Biochemist: How does a binder grip a surface where exposed aromatic rings lie among acidic side chains? It has to cover the rings without stranding charges away from water. That is the problem at this site on an SMI1/KNR4 family protein from Flavobacterium.

The target sequence: MEKIKELIKLLLADFELENEEEIIENLKLAKENPEEYLKENDAEWLQEFAPEDALQFAITNEIFDFIIIGDKIDEIHELIVDEFEGDFPEYPYELKLNTTDYLQWVSKQIDENYPELELIEFGDSFGDSIQLMLVLKEDVARIKELCAEFIIRCNTTDEILKM

The starting nanobody, numbered sequentially along its chain: EVQLVESGGGVVQPGRSLRLSCAASGFTISMEIMHWVRQAPGKGLEWIGNIRPDGDTTYNPSLKSLVTISRDDSTNTLYLQMNSLRAEDTAIYYCARGLRIHGYLYEGQPGNYWGKGTLVTVSS

Here is the predicted structure of the unmutated complex.
């Protein structure tokens, strides 16, 4: 419970939510009784095929506004730009980047313009979509430690690029 | 009532092509992300691809050259065209409706609305 609360605070980069207690109770349900959580959130099929993913799905579902998810680079970039309220470099469409090249490019832009932040991959993707979060760079090591305890995949962009 | 019914499965010889259908009722498929997923005997689920409301498609890279997803909005039917079938393509093929989170199309996993599947057996 305390570790889930810590993970959420770190994933949100200390942004305060009015419904934090409700979110934590829902995540506790997902950890302790995943079948009930998944049924209530229209994802019951995960119980049969990937029950270990219930907590990561629940986090994604509960804090969806902070998750950058997509399978198209231009859509992912629009979501990243929205996180900075438009104050971010334009997507270089003329370069025709693949996903790997884009992750390298966008990470460099963040390092140069917002050096306190880091983009991380959170959870396993279904299909070709990727799930990203903007977190404080100082928190990355602790986020990865907590994710490992909950058996949730968490990668920095450097780790993704080595894959 | 939301229903998805796959059809078109059966026994086919290697190298042949096959088109699967997914008849949808209780909702409009052009308003949702629709997925094709398969499960080979004794294996986990393998995502094949999806089609978005605007008609744009995304495919599993390992299958991209072998499959095509389309839909017919006038019949509310989703299609999977499979070419150059191999023994490893033997599986139960499911269509599934995408999940919505707070009313927004979720580009991750499907929701709870799956068909019962149609079996494709590739055998000489």
């Amino acid at each position: 419970m305390e570790k889930i609360k810590e993970l959420i605070k770190l994933l949100l980069a200390d942004f305060e939510l009015e419904n934090e207690e409700e979110i934590i109770e829902n995540l506790k349900l997902a950890k302790e009784n995943p079948e009930e959580y998944l049924k209530e959130n229209d994802a019951e099929w995960l119980q049969e095929f990937a029950p270990e993913d219930a907590l990561q799905f629940a986090i994604t579902n509960e804090i969806f506004d902070f998750i950058i998810i997509g399978d198209k680079i231009d859509e992912i970039h629009e979501l990243i730009v929205d996180e900075f309220e438009g104050d971010f470099p334009e997507y270089p469409y003329e370069l025709k980047l693949n996903t790997t090249d884009y992750l390298q490019w966008v990470s460099k832009q963040i390092d140069e313009n917002y050096p306190e932040l880091e983009l991380i991959e959170f959870g396993d993707s279904f299909g070709d979509s990727i799930q990203l979060m903007l977190v404080l760079k100082e928190d990355v090591a602790r986020i990865k430690e907590l994710c490992a305890e909950f058996i949730i995949r968490c990668n920095t962009t450097d780790e993704i690029l080595k894959m | 009532e939301v229903q998805l019914v796959e059809s078109g499965g059966g026994v086919v010889q290697p190298g042949r092509s096959l088109r699967l259908s997914c008849a949808a009722s209780g909702f409009t498929i052009s308003m949702e992300i629709m997925h094709w997923v398969r499960q080979a005997p004794g294996k986990g689920l393998e995502w094949i691809g999806n089609i978005r409301p605007d008609g744009d498609t995304t495919y599993n890279p390992s299958l991209k050259s072998l499959v095509t997803i389309s839909r017919d909005d006038s019949t509310n039917t989703l299609y999977l065209q499979m070419n150059s079938l191999r023994a490893e393509d033997t599986a139960i093929y499911y269509c599934a409706r995408g999940l919505r989170i707070h009313g927004y199309l979720y580009e991750g996993q499907p929701g709870n609305y799956w068909g019962k599947g149609t079996l494709v057996t590739v055998s000489s």

Structural biologist: Each edit's effect is inferred from how a model rates the predicted interface, so structures and outcomes alike are computed, not measured. Every trial is compared with the parent, the best design so far.

Biochemist: The first trial is R to N at position 52, in CDR2. The arginine forms a salt bridge with target E75.

Structural biologist: Computed binding goes down, and the variant has no reliable placement. A short, neutral asparagine probably cannot replace that charge pair.

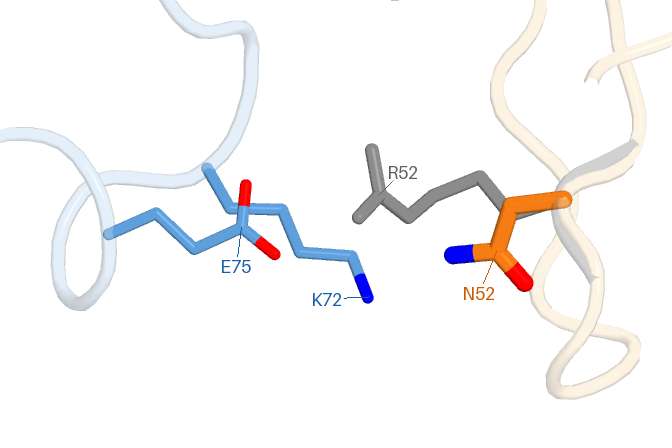
R to N at position 52, overlaid on the parent's pose, with the old side chain gray, the new one orange, and target K72 and E75 blue. Here and below, any dashes link polar atoms that lie close in one sampled model; some don't hold up in repeat predictions, and the text doesn't count them.

Biochemist: What about L to R at position 99, in CDR3? The leucine rests against target D42 and F57.

Structural biologist: It scores below the parent, and its pose is uncertain. Arginine might pair with the aspartate, but likely suits the phenyl ring less well than leucine does.

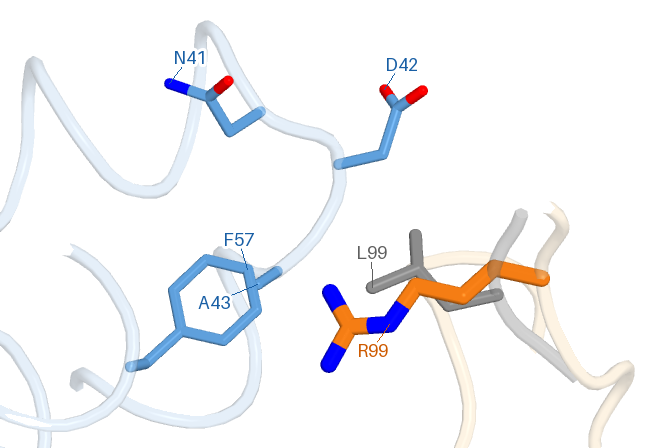
L to R at position 99, overlaid on the parent's pose near target D42 and F57.

Biochemist: And Y to R at position 104? This CDR3 tyrosine only grazes target F64.

Structural biologist: Computed binding goes up sharply, and this becomes the parent. The arginine lies against target F64 and forms a salt bridge with target D65, so its long stem and charged tip plausibly each find a partner. Elsewhere, binder R52 pairs with target D71, and target F126 gains a backbone hydrogen bond with binder G108 while losing contact with binder Q109.

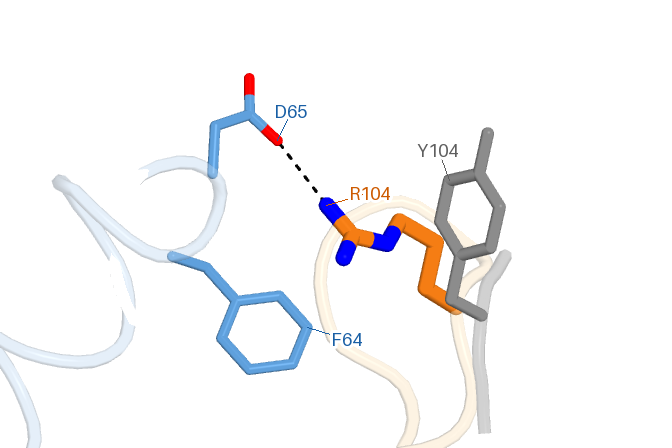
Y to R at position 104, with target F64 and D65.

Biochemist: With binder R104 in place, how does L to I at position 99 fare, where leucine meets target D42 and F57?

Structural biologist: It is predicted to destabilize the complex greatly, leaving no trustworthy contacts to read. Isoleucine is similarly hydrophobic but branches nearer the backbone, which suggests that shape matters here.

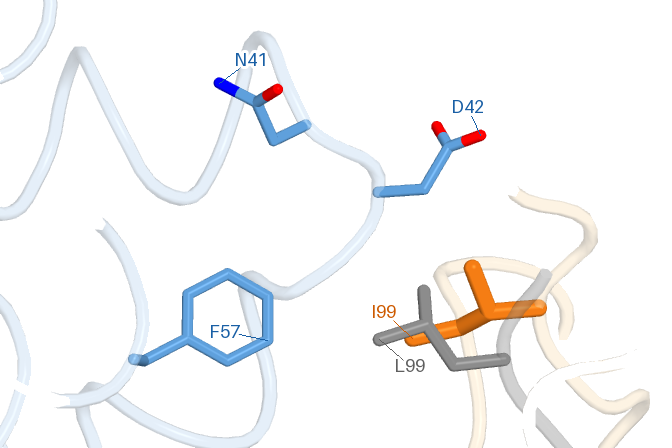
L to I at position 99, with target N41, D42 and F57.

Biochemist: Then L to Y at position 99, replacing the same leucine beside target D42 and F57?

Structural biologist: That scores far below the parent, without a settled pose. The ring may be too bulky. Taken with arginine and isoleucine, this points to a space fitted to leucine.

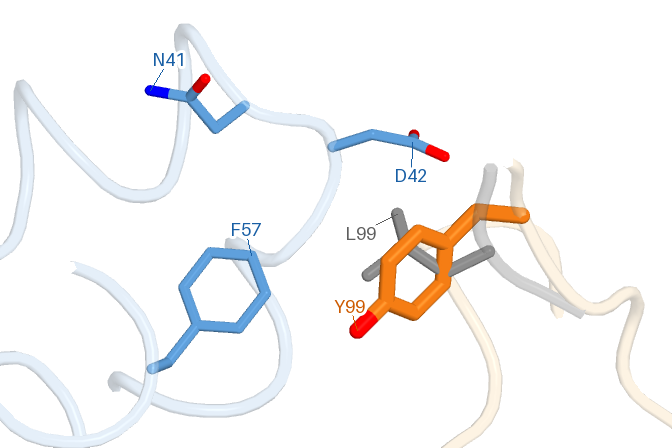
L to Y at position 99, overlaid on the parent's pose near target D42 and F57.

Biochemist: Next is Q to L at position 109, in CDR3. The glutamine lies against target W45 and F57.

Structural biologist: Computed binding drops steeply. Leucine keeps both contacts and adds target F126, but the pose shifts. Binder T58 and E107 reach target D128, while framework residues V37, L45 and W47 of the binder all lose target F126. Leucine may gain that ring at the framework's expense.

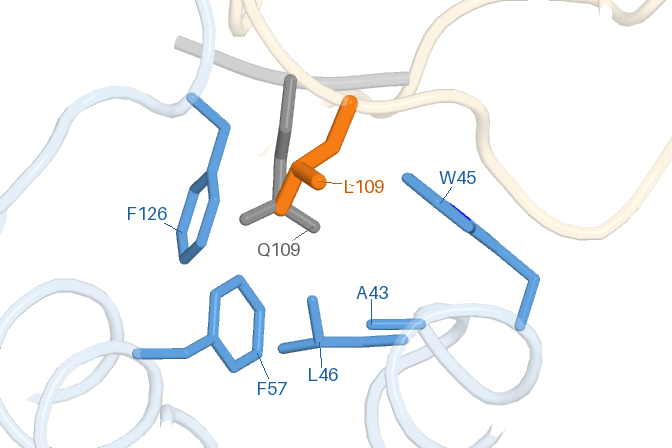
Q to L at position 109, with target W45, F57 and F126.

Biochemist: What does G to N at position 108 do? This CDR3 glycine shares a backbone hydrogen bond with target F126.

Structural biologist: The edit is predicted to destabilize the complex strongly, and the binder cannot be placed with confidence. Perhaps that close backbone approach leaves no room for a side chain.

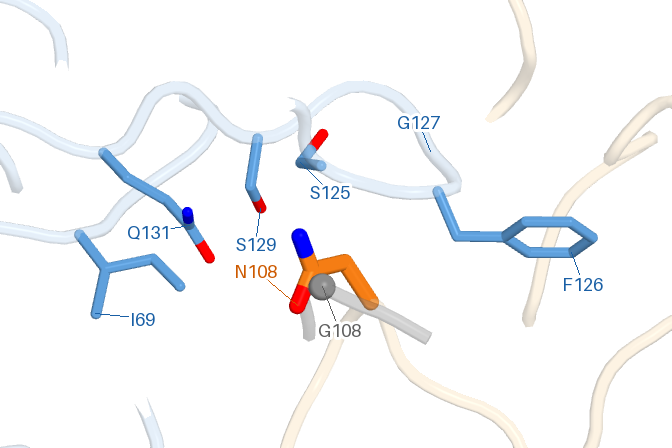
G to N at position 108, with target S125, F126 and G127.

Biochemist: Consider N to V at position 112, in CDR3. The asparagine touches target D42, A43 and E44, and hydrogen-bonds to the backbone of target E44 and W45. Its own backbone bonds to that of target D42.

Structural biologist: The variant falls far below the parent, with no dependable pose. Valine has no side-chain amide, so the likely cost is the bonding to target E44 and W45.

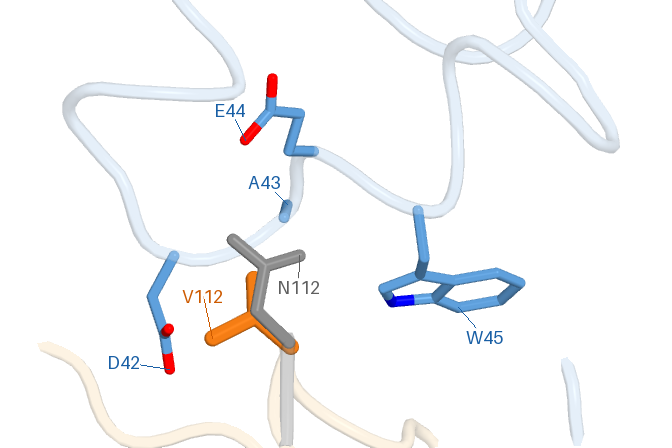
N to V at position 112, overlaid on the parent's pose near target D42, E44 and W45.

Biochemist: And D to E at position 56, in CDR2, where aspartate forms a salt bridge with target K72?

Structural biologist: Computed binding goes down a long way. Glutamate still touches target K72, but the salt bridge disappears. Binder E107 also loses target I69, while binder G108 gains a backbone bond to target G127. The extra methylene may misplace the charge.

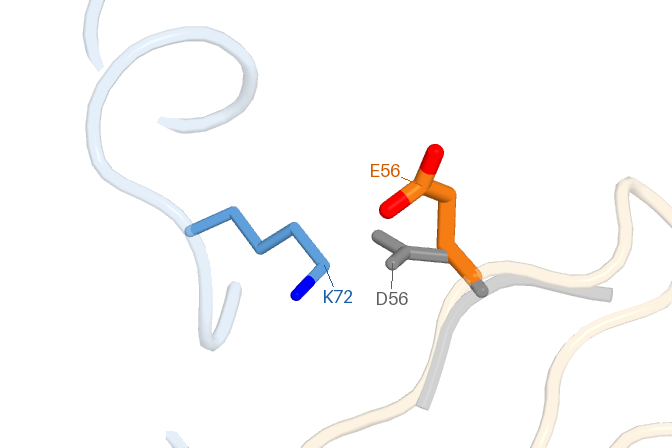
D to E at position 56, with target K72.

Biochemist: How about E to L at position 107? This CDR3 glutamate touches target I69 and sits near the like charge of target E75.

Structural biologist: A large destabilization is predicted, and the pose is unresolved. Removing a repulsion might be expected to help, so the contacts do not explain this result.

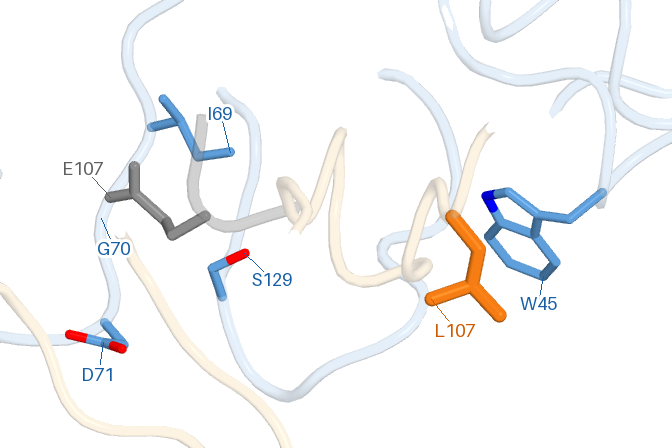
E to L at position 107, overlaid on the parent's pose near target I69, D71 and S129.

Biochemist: What of G's opposite number in size, so to speak: D to G at position 56, removing the side chain that pairs with target K72?

Structural biologist: It scores far below the parent and yields no clear arrangement. Glycine gives up the charge and may also loosen CDR2.

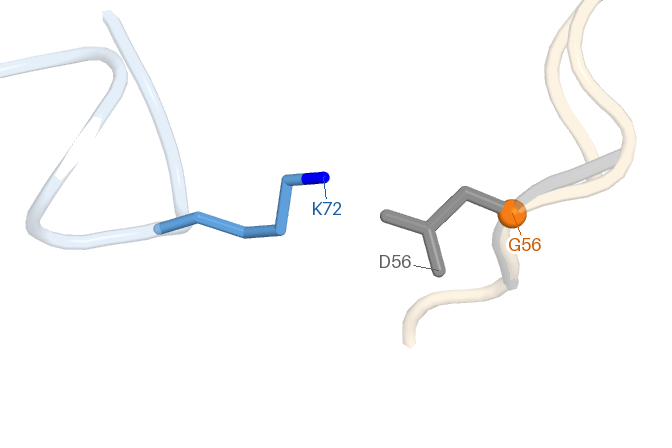
D to G at position 56, overlaid on the parent's pose near target K72.

Biochemist: Now Q to G at position 109, removing the side chain that meets target W45 and F57?

Structural biologist: This scores above the parent and replaces it. Glycine just brushes target F126. The backbones of binder T57 and E107 gain hydrogen bonds to target K72 and S129, respectively. Given the leucine result, less bulk here may let the loop settle. Binder D56 loses its salt bridge to target K72, so that pair alone probably does not explain the preference for aspartate.

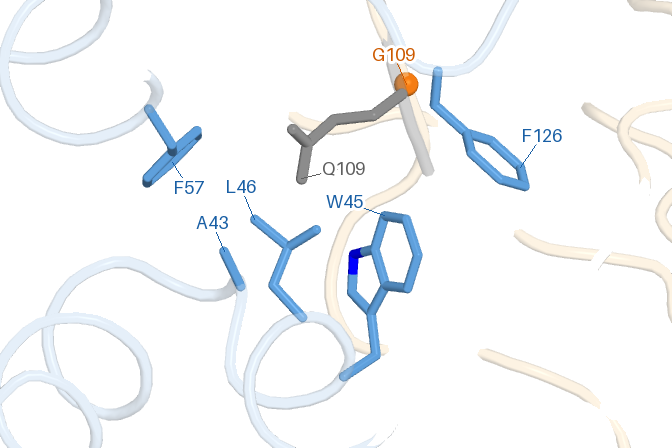
Q to G at position 109, with target W45, F57 and F126.

Biochemist: On this parent, what does N to V at position 112 do? The asparagine still lies along target D42 to W45, bonding to their backbone.

Structural biologist: Again computed binding falls steeply, and the placement is unreliable. The need for that amide seems to persist with glycine at binder position 109.

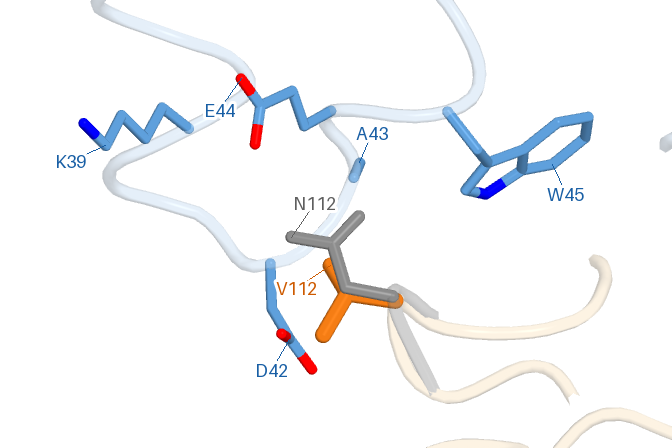
N to V at position 112, overlaid on the parent's pose near target K39, D42, E44 and W45.

Biochemist: And H to N at position 102, a CDR3 histidine in faint contact with target N61?

Structural biologist: Computed binding is essentially unchanged, so the parent stays. Asparagine makes no consistent target contact, suggesting that this position contributes little.

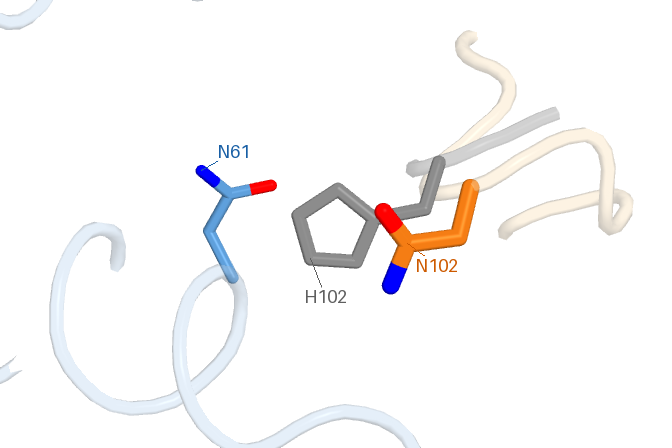
H to N at position 102, with target N61.

Biochemist: What about G to H at position 111, where a CDR3 glycine skims target D42 and W45?

Structural biologist: Histidine is predicted to destabilize the complex severely, and no convincing pose emerges. Its ring may crowd the stretch where binder P110 and N112 hold the target.

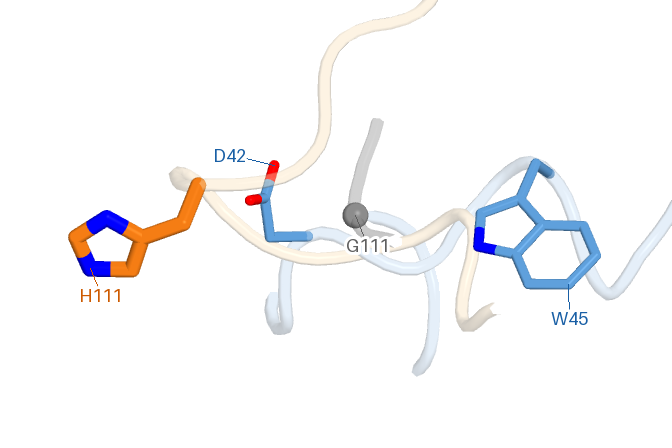
G to H at position 111, overlaid on the parent's pose near target D42 and W45.

Biochemist: Which design comes out best overall?

Structural biologist: The one carrying Y to R at position 104 and Q to G at position 109. It scores far above the start, though its predicted interface is only moderately confident.

Its sequence: EVQLVESGGGVVQPGRSLRLSCAASGFTISMEIMHWVRQAPGKGLEWIGNIRPDGDTTYNPSLKSLVTISRDDSTNTLYLQMNSLRAEDTAIYYCARGLRIHGRLYEGGPGNYWGKGTLVTVSS

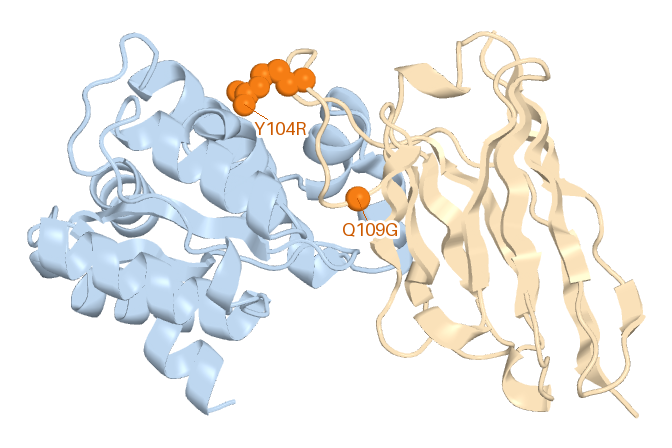
The whole final complex, with the target pale blue, the binder pale orange and the changes at positions 104 and 109 as orange spheres.

Biochemist: So what does this target want from a binder?

Structural biologist: The predictions favor arginine at binder position 104, spanning target F64 and D65, leucine at 99 against target F57, and asparagine at 112 bonding to the target backbone. They favor glycine at binder positions 108, 109 and 111, and keeping the charged binder residues R52, D56 and E107. Binder V37, L45, W47, P110 and W114 cover target W45 and F126 between them, although no trial tests them. The predictions argue against adding bulk at those glycines, trading polar contacts for hydrophobic ones, or assuming that a conservative swap at binder position 56 or 99 is harmless.